Side-chain swaps in a minibinder against an ACT domain-containing protein

The target, an ACT domain-containing protein: MDKVHIISVFAENKPGRLERITKVLAEANINILAFSITSTNGFGIIKFMVDRCKEAFQLLKEKGFTVSLNEAIGIEMKDQPGGLYEVVKILSSKGINIESAAVYVAETRKKAYLIVEVEDTKKAMETLKGENLKFLKPIE

The starting binder, 65 residues long: MEVRITDYDNGREVIGRYRRYDEDGDVQFQVEDVSYANGSPDDLSNSERDVLYLEVKAYLTRNEQ

Structure prediction before any mutation:
């Protein structure tokens, strides 16, 4: 089972929104492993992969944030020049479109994970099964 | 609370379940769930869910107090 989950937070693009979200996680001692922001027309989606996903989701929900859980795939890559290219080349060759992406550096200058959202997670994992890729195991 | 809006891209009716709360003098809206009116939340892809959440959140922020 190689699917992971990320938290999407839906918020207006105003100063302090990211600060408030990260404060909640910091006070709960929840580590942010990967993060990205997409903004459009005054609103945005802030995406987090964290070490305690269910707890983080519940805490953000209790604090009044608009949040959802999304499936993602974590794919091991080398943390060096060309490492990301080697992984995305395989995804491209299989016709898999990346709808969102972030990087989790697990071991500086050695190992990282590309965290991607795709249209159909199950189909993508089946398609990638025969490729020489290692997947990030779920973080509880 | 519920709100019904029309998705401008496909004309389908979207249902957003939400609650209103006050944060430091500002009225805020927490969208709790989204779906198409004749569908299930479980039928949404990540991309569809993201779009619906954004549409409902933006609508509430602009049109509700």
């Amino acid at each position: 089972m190689d699917k992971v989950h990320i938290i999407s937070v839906f918020a207006e693009n105003k100063p302090g929104r990211l600060e408030r979200i990260t404060k909640v996680l910091a006070e709960a001692n929840i580590n942010i492993l990967a993060f990205s922001i997409t903004s459009t027309n005054g609103f945005g989606i802030i995406k987090f992969m964290v070490d305690r996903c269910k707890e983080a989701f519940q805490l953000l929900k209790e604090k009044g944030f608009t949040v959802s859980l999304n499936e993602a795939i974590g794919i091991e890559m080398k943390d060096q020049p060309g490492g990301l290219y080697e992984v995305v080349k395989i995804l491209s060759s299989k016709g898999i479109n990346i709808e969102s992406a972030a990087v989790y550096v697990a071991e500086t200058r050695k190992k990282a994970y590309l965290i991607v959202e795709v249209e159909d997670t199950k189909k993508a994992m089946e398609t990638l099964k025969g490729e020489n890729l290692k997947f990030l195991k779920p973080i509880e | 609370m519920e709100v019904r809006i029309t998705d401008y891209d496909n004309g389908r009716e979207v249902i957003g379940r939400y609650r209103r709360y006050d944060e430091d003098g500002d009225v805020q809206f927490q969208v709790e769930d989204v779906s198409y009116a004749n569908g299930s939340p479980d039928d949404l892809s990540n991309s569809e869910r993201d779009v619906l959440y954004l549409e409902v959140k933006a609508y509430l922020t602009r049109n509700e107090q």

The site lies mostly on the target's strands, where Phe10, Phe43 and Ile45 form a hydrophobic patch beside the polar Lys47, Asn70 and Glu117. The binder lays its helix across these residues, while its third strand hydrogen-bonds to target Phe65 and Thr66.

All structures and outcomes here are computed, not measured, and may be mistaken. Each variant is made from the best binder so far, the incumbent, and compared with it.

The first variant combines D9F and Y53L. Binder Asp9 sits in a loop with no lasting target contact, while Tyr53, on the helix, rests against target Phe10, Thr66 and Ser68. The predicted effect on binding is strongly negative. No reliable pose emerges, so there are no new contacts to read. Leucine may cover too little of the surface under the tyrosine ring, but the loop swap could also be responsible.

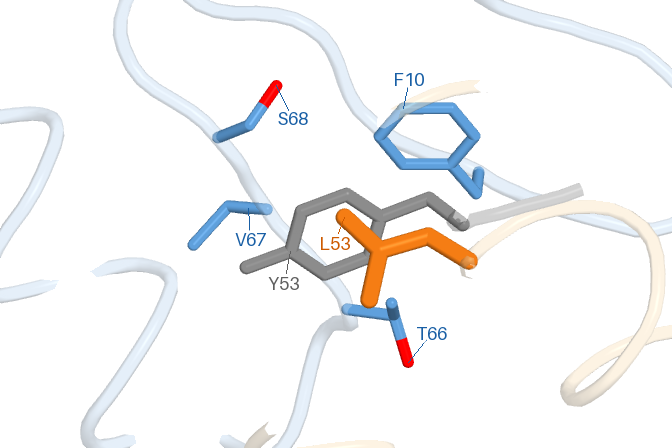
Y53L near target Phe10, Thr66 and Ser68, with the old side chain gray, the new one orange and target residues blue. Each close-up shows one of several predicted models, with close polar atoms joined by dashes; only those that persist from model to model count as bonds in the text.

D26E lengthens an acid on the binder's third strand that has no regular partner on the target. In this variant, modelled recognition of the target is better, and it becomes the incumbent. Glu26 just grazes target Lys14. The extra reach may bring opposite charges closer, though so faint a contact explains little.

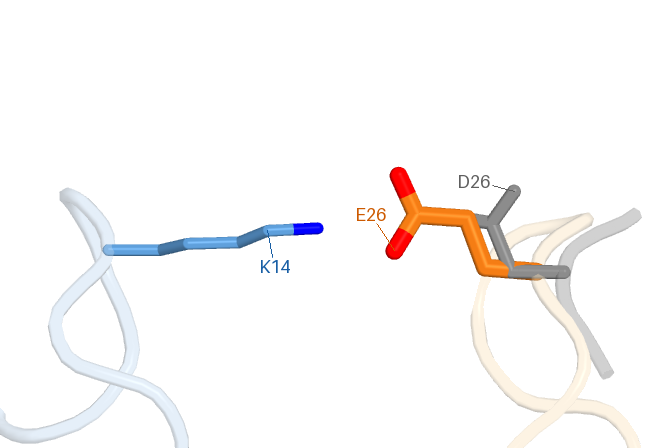
D26E beside target Lys14.

N46E and A58R both alter the helix. Binder Asn46 lies against target Asn70 and hydrogen-bonds to Glu117 and the Glu71 backbone, while binder Ala58 touches target Phe43. In a word, the prediction is worse. Arg58 still meets Phe43, and Glu46 keeps the backbone bond but brings negative charge near target Glu71 and Glu117. Repulsion is a likely cost, and both swaps are dropped.

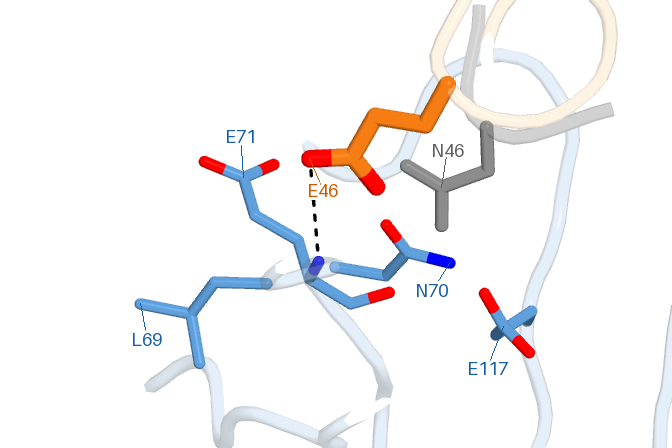
N46E among target Asn70, Glu71 and Glu117.

Next come Y21F and K57F. Binder Tyr21, on the second strand, touches target Gly64 and hydrogen-bonds to its backbone, and Lys57, on the helix, leans on target Phe43. Predicted binding improves, and both swaps are kept. Phe21 gives up the hydrogen bond but stays against Gly64, while Phe57 spreads over target Phe10, Ala11, Phe43 and Thr66. Filling this largely nonpolar patch with a ring plausibly helps, although neither swap is tested alone.

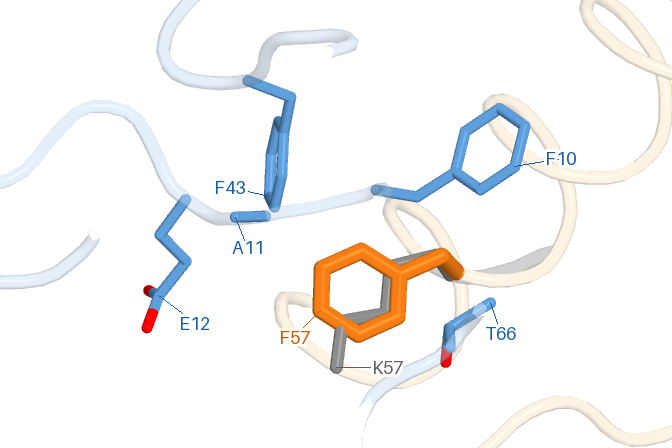
K57F with target Phe10, Ala11, Phe43 and Thr66.

E23D shortens the binder's second-strand Glu23, which forms a salt bridge with target Arg20, and F57G removes the ring lying on the hydrophobic patch. Together they are predicted to strongly disfavor binding, so the incumbent stands. Asp23 keeps the bridge, but Gly57 hardly reaches target Phe43, and binder Thr61 and Arg62 lose their hold on that residue. Lost packing and glycine's tendency to loosen a helix are the likely causes.

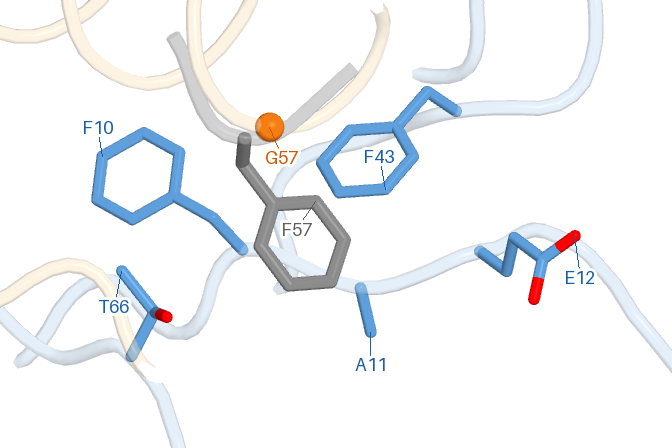
F57G with target Phe10, Ala11, Phe43 and Thr66.

D50N arrives with F57K, which returns lysine to the patch. Asp50, on the binder's helix, touches target Phe10 and Ile45, forms a salt bridge with Lys47 and hydrogen-bonds to Asn70. Expected affinity is greatly reduced. Asn50 offers target Lys47 only a hydrogen bond, and Lys57 reaches only target Phe43. The lost charge pair and the shrunken nonpolar contact may both contribute.

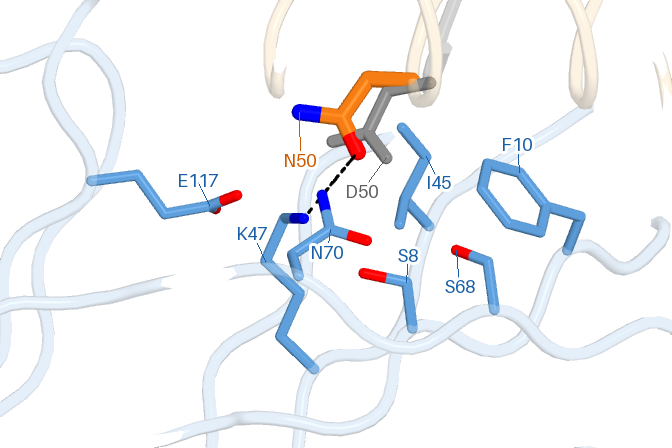
D50N among target Ile45, Lys47, Asn70 and Glu117.

F29Q replaces a ring on the binder's third strand that only brushes target Gly64 and Thr66. The computed effect on binding is neutral, and the incumbent stays. Gln29 brushes the same residues, which suggests that the ring adds little to the interface.

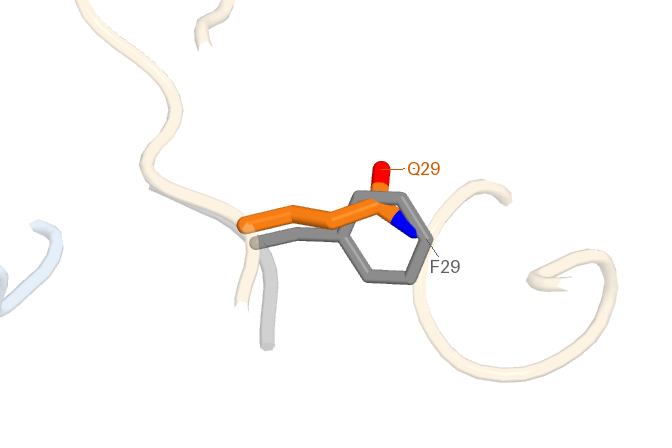
F29Q, with no target residue near enough to draw.

E23Q removes the charge that binder Glu23 pairs with target Arg20. Predicted recognition of the target is intact but no better, so the swap is not kept. Gln23 hydrogen-bonds to the same arginine, and the salt bridge appears dispensable.

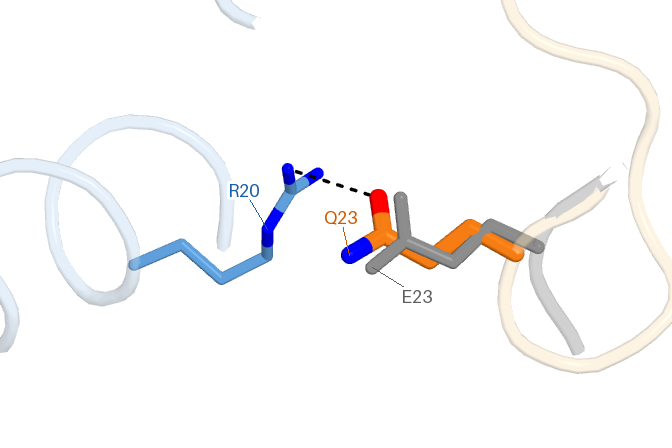
E23Q beside target Arg20.

S47R and Q65R add positive charge. Binder Ser47, on the helix, grazes target Glu99, and Gln65, at the chain's end, has no settled contact. The prediction, in a word, is better, and this is the new incumbent. Arg65 forms a salt bridge with target Glu12 despite the nearby Lys14, while Arg47 still only skims Glu99. Complementing the target's acids probably helps, but the credit cannot be divided.

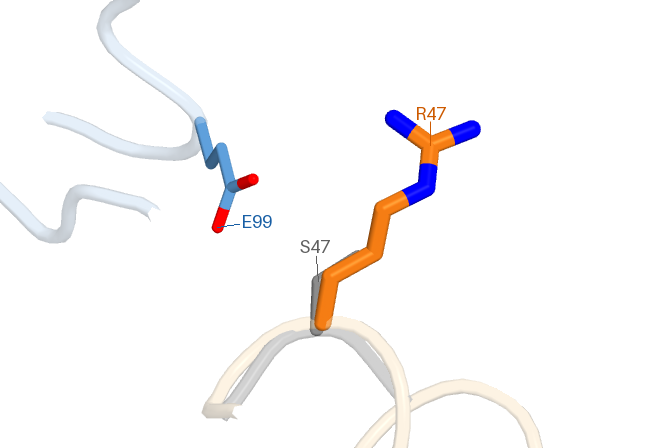
S47R beside target Glu99.

N46E now appears alone, replacing the binder asparagine that contacts target Asn70, Glu71 and Glu117. Modelled binding deteriorates. Glu46 keeps the bond to the Glu71 backbone but sits near that residue's negative charge. Binder Arg49 also lets go of target Ser68 and Asn70, and binder Asp50 of target Ile45. Here the cost belongs to this swap, probably because an acid facing an acid unsettles the neighboring contacts.

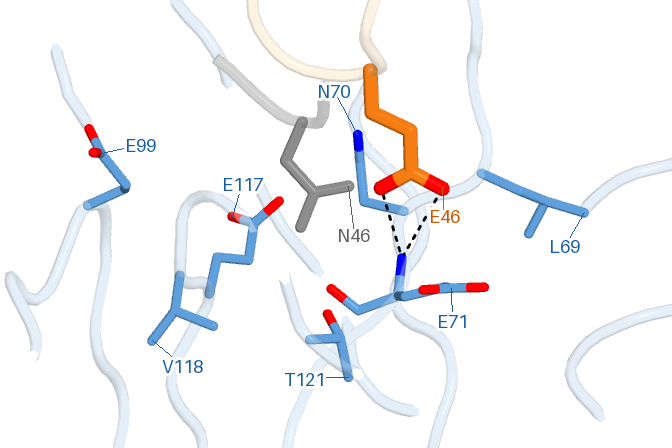
N46E with target Asn70, Glu71, Glu99 and Glu117.

R19T, D50T and R62F come together. Binder Arg19 grazes target Gly64, Asp50 pairs with target Lys47, and Arg62, on the helix, touches target Phe43 and hydrogen-bonds to the Asn41 backbone. In the model, these swaps strongly disfavor binding. Thr19 has no lasting contact, Thr50 keeps a bond to target Asn70 but loses the salt bridge, and Phe62 retains only the Phe43 contact. The missing polar interactions may explain the drop, though none is isolated.

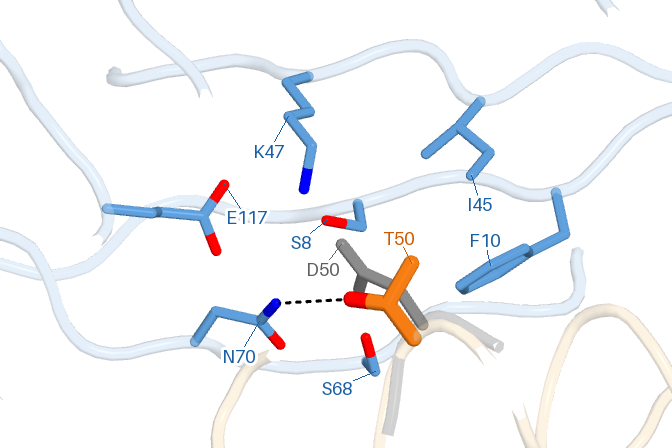
D50T among target Phe10, Ile45, Lys47 and Asn70.

A58G removes the methyl group that binder Ala58 sets against target Phe43. Predicted affinity is essentially unchanged, and the incumbent remains. Gly58 scarcely touches the ring, so this small contact seems to matter little.

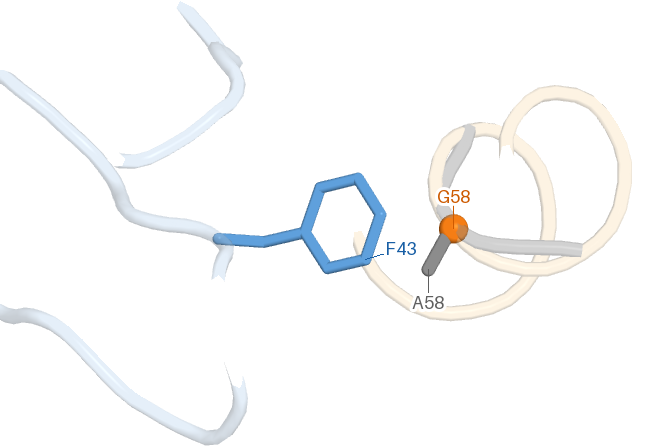
A58G beside target Phe43.

Another variant joins F21W, E23D and R47Q. Binder Phe21 rests on target Gly64, Glu23 pairs with target Arg20, and Arg47 skims target Glu99. The predicted effect is neutral, and none is carried forward. Trp21 stays on Gly64, Asp23 loses its partner, and Gln47 settles against Glu99. These positions may be tolerant, or small gains and losses may cancel.

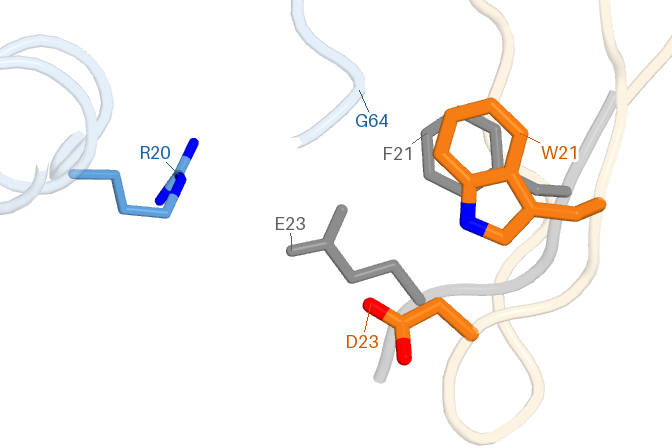
F21W and E23D with target Arg20 and Gly64.

N46E is next paired with A58K, changing the binder residues that meet target Asn70, Glu71 and Glu117 in one place and Phe43 in the other. Summed up in a word, the computed result is worse. Lys58 maintains the Phe43 contact, while Glu46 again faces the charge of Glu71 and binder Arg49 loses target Ser68 and Asn70. The resemblance to N46E alone points to the glutamate.

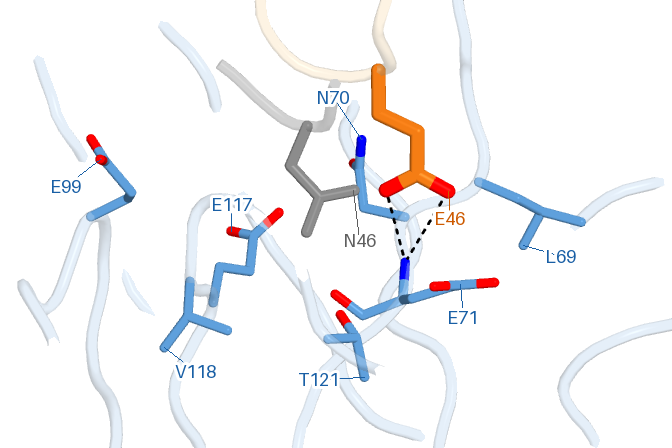
N46E near target Asn70, Glu71 and Glu117.

A37V, A58K and T61I follow. Binder Ala37 sits in a loop without steady target contact. On the helix, Ala58 touches target Phe43, and Thr61 touches target Glu12 and Phe43. Predicted binding improves, making this the incumbent. Val37 remains unengaged, Lys58 and Ile61 keep the same partners, and binder Asn46 loses its bond to target Glu117. The contacts do not explain the gain, though larger side chains may cover Phe43 more fully.

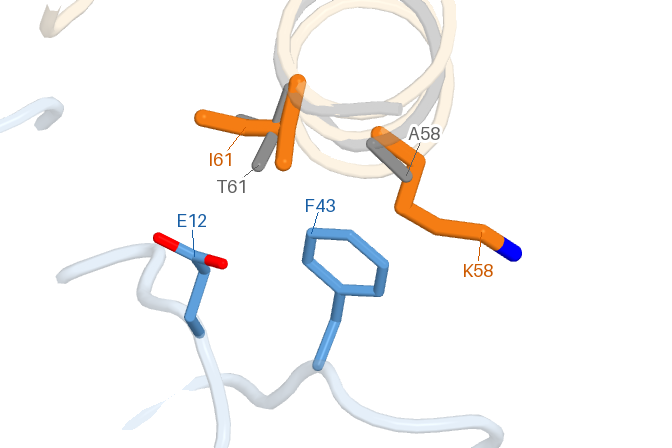
T61I and A58K with target Glu12 and Phe43.

V31M changes a residue on the binder's third strand that lies against target Thr66 and bonds to it through the backbone. The swap is predicted to disfavor binding and is dropped. Met31 keeps both interactions, although binder Arg62 slips off target Phe43. The local contacts offer no explanation, but branched valine may support the strand better than flexible methionine.

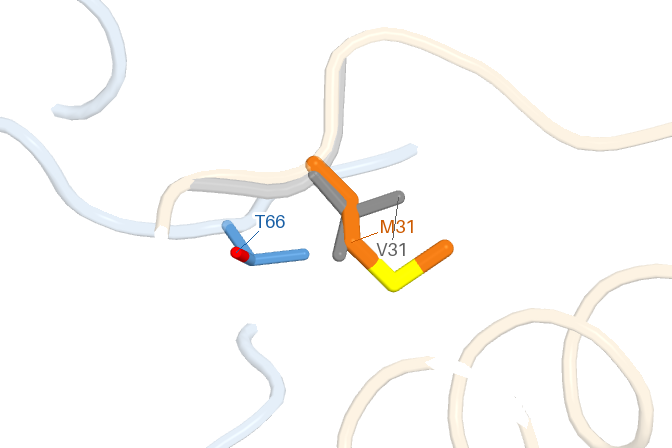
V31M beside target Thr66.

The best design overall carries Y21F, D26E, A37V, S47R, K57F, A58K, T61I and Q65R. It is predicted to bind far better than the start, and its interface is modelled with confidence.

Its sequence is: MEVRITDYDNGREVIGRYRRFDEDGEVQFQVEDVSYVNGSPDDLSNRERDVLYLEVFKYLIRNER

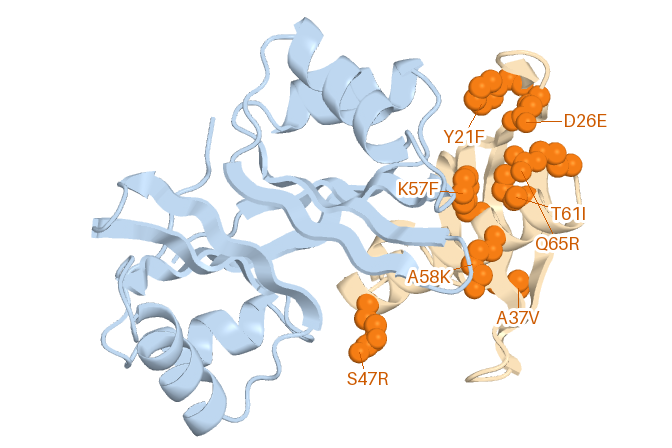
The final complex, with the target pale blue, the binder pale orange and side chains that differ from the start as orange spheres.

Against this target, the predictions favor a helix that covers the hydrophobic patch with substantial side chains. Binder Tyr53 and Phe57 supply rings, and Leu54 and Ile61 add aliphatic bulk, together covering target Phe10, Phe43 and Ile45. Every variant that gives up either ring fares far worse, though always alongside another swap.

Around that core, they favor an aspartate at binder position 50 facing target Lys47, a neutral asparagine at 46, and valine at 31 against target Thr66. The best design also keeps hydrogen bonds from binder Gln30, Arg49 and Arg62, and its Arg47 and Arg65 form salt bridges with target Glu99 and Glu12. Binder positions 23, 29 and 58 appear more forgiving. The changes to avoid are stripping rings from the helix, neutralizing position 50, putting methionine at 31 and, most clearly, placing glutamate at 46 beside the target's own acids.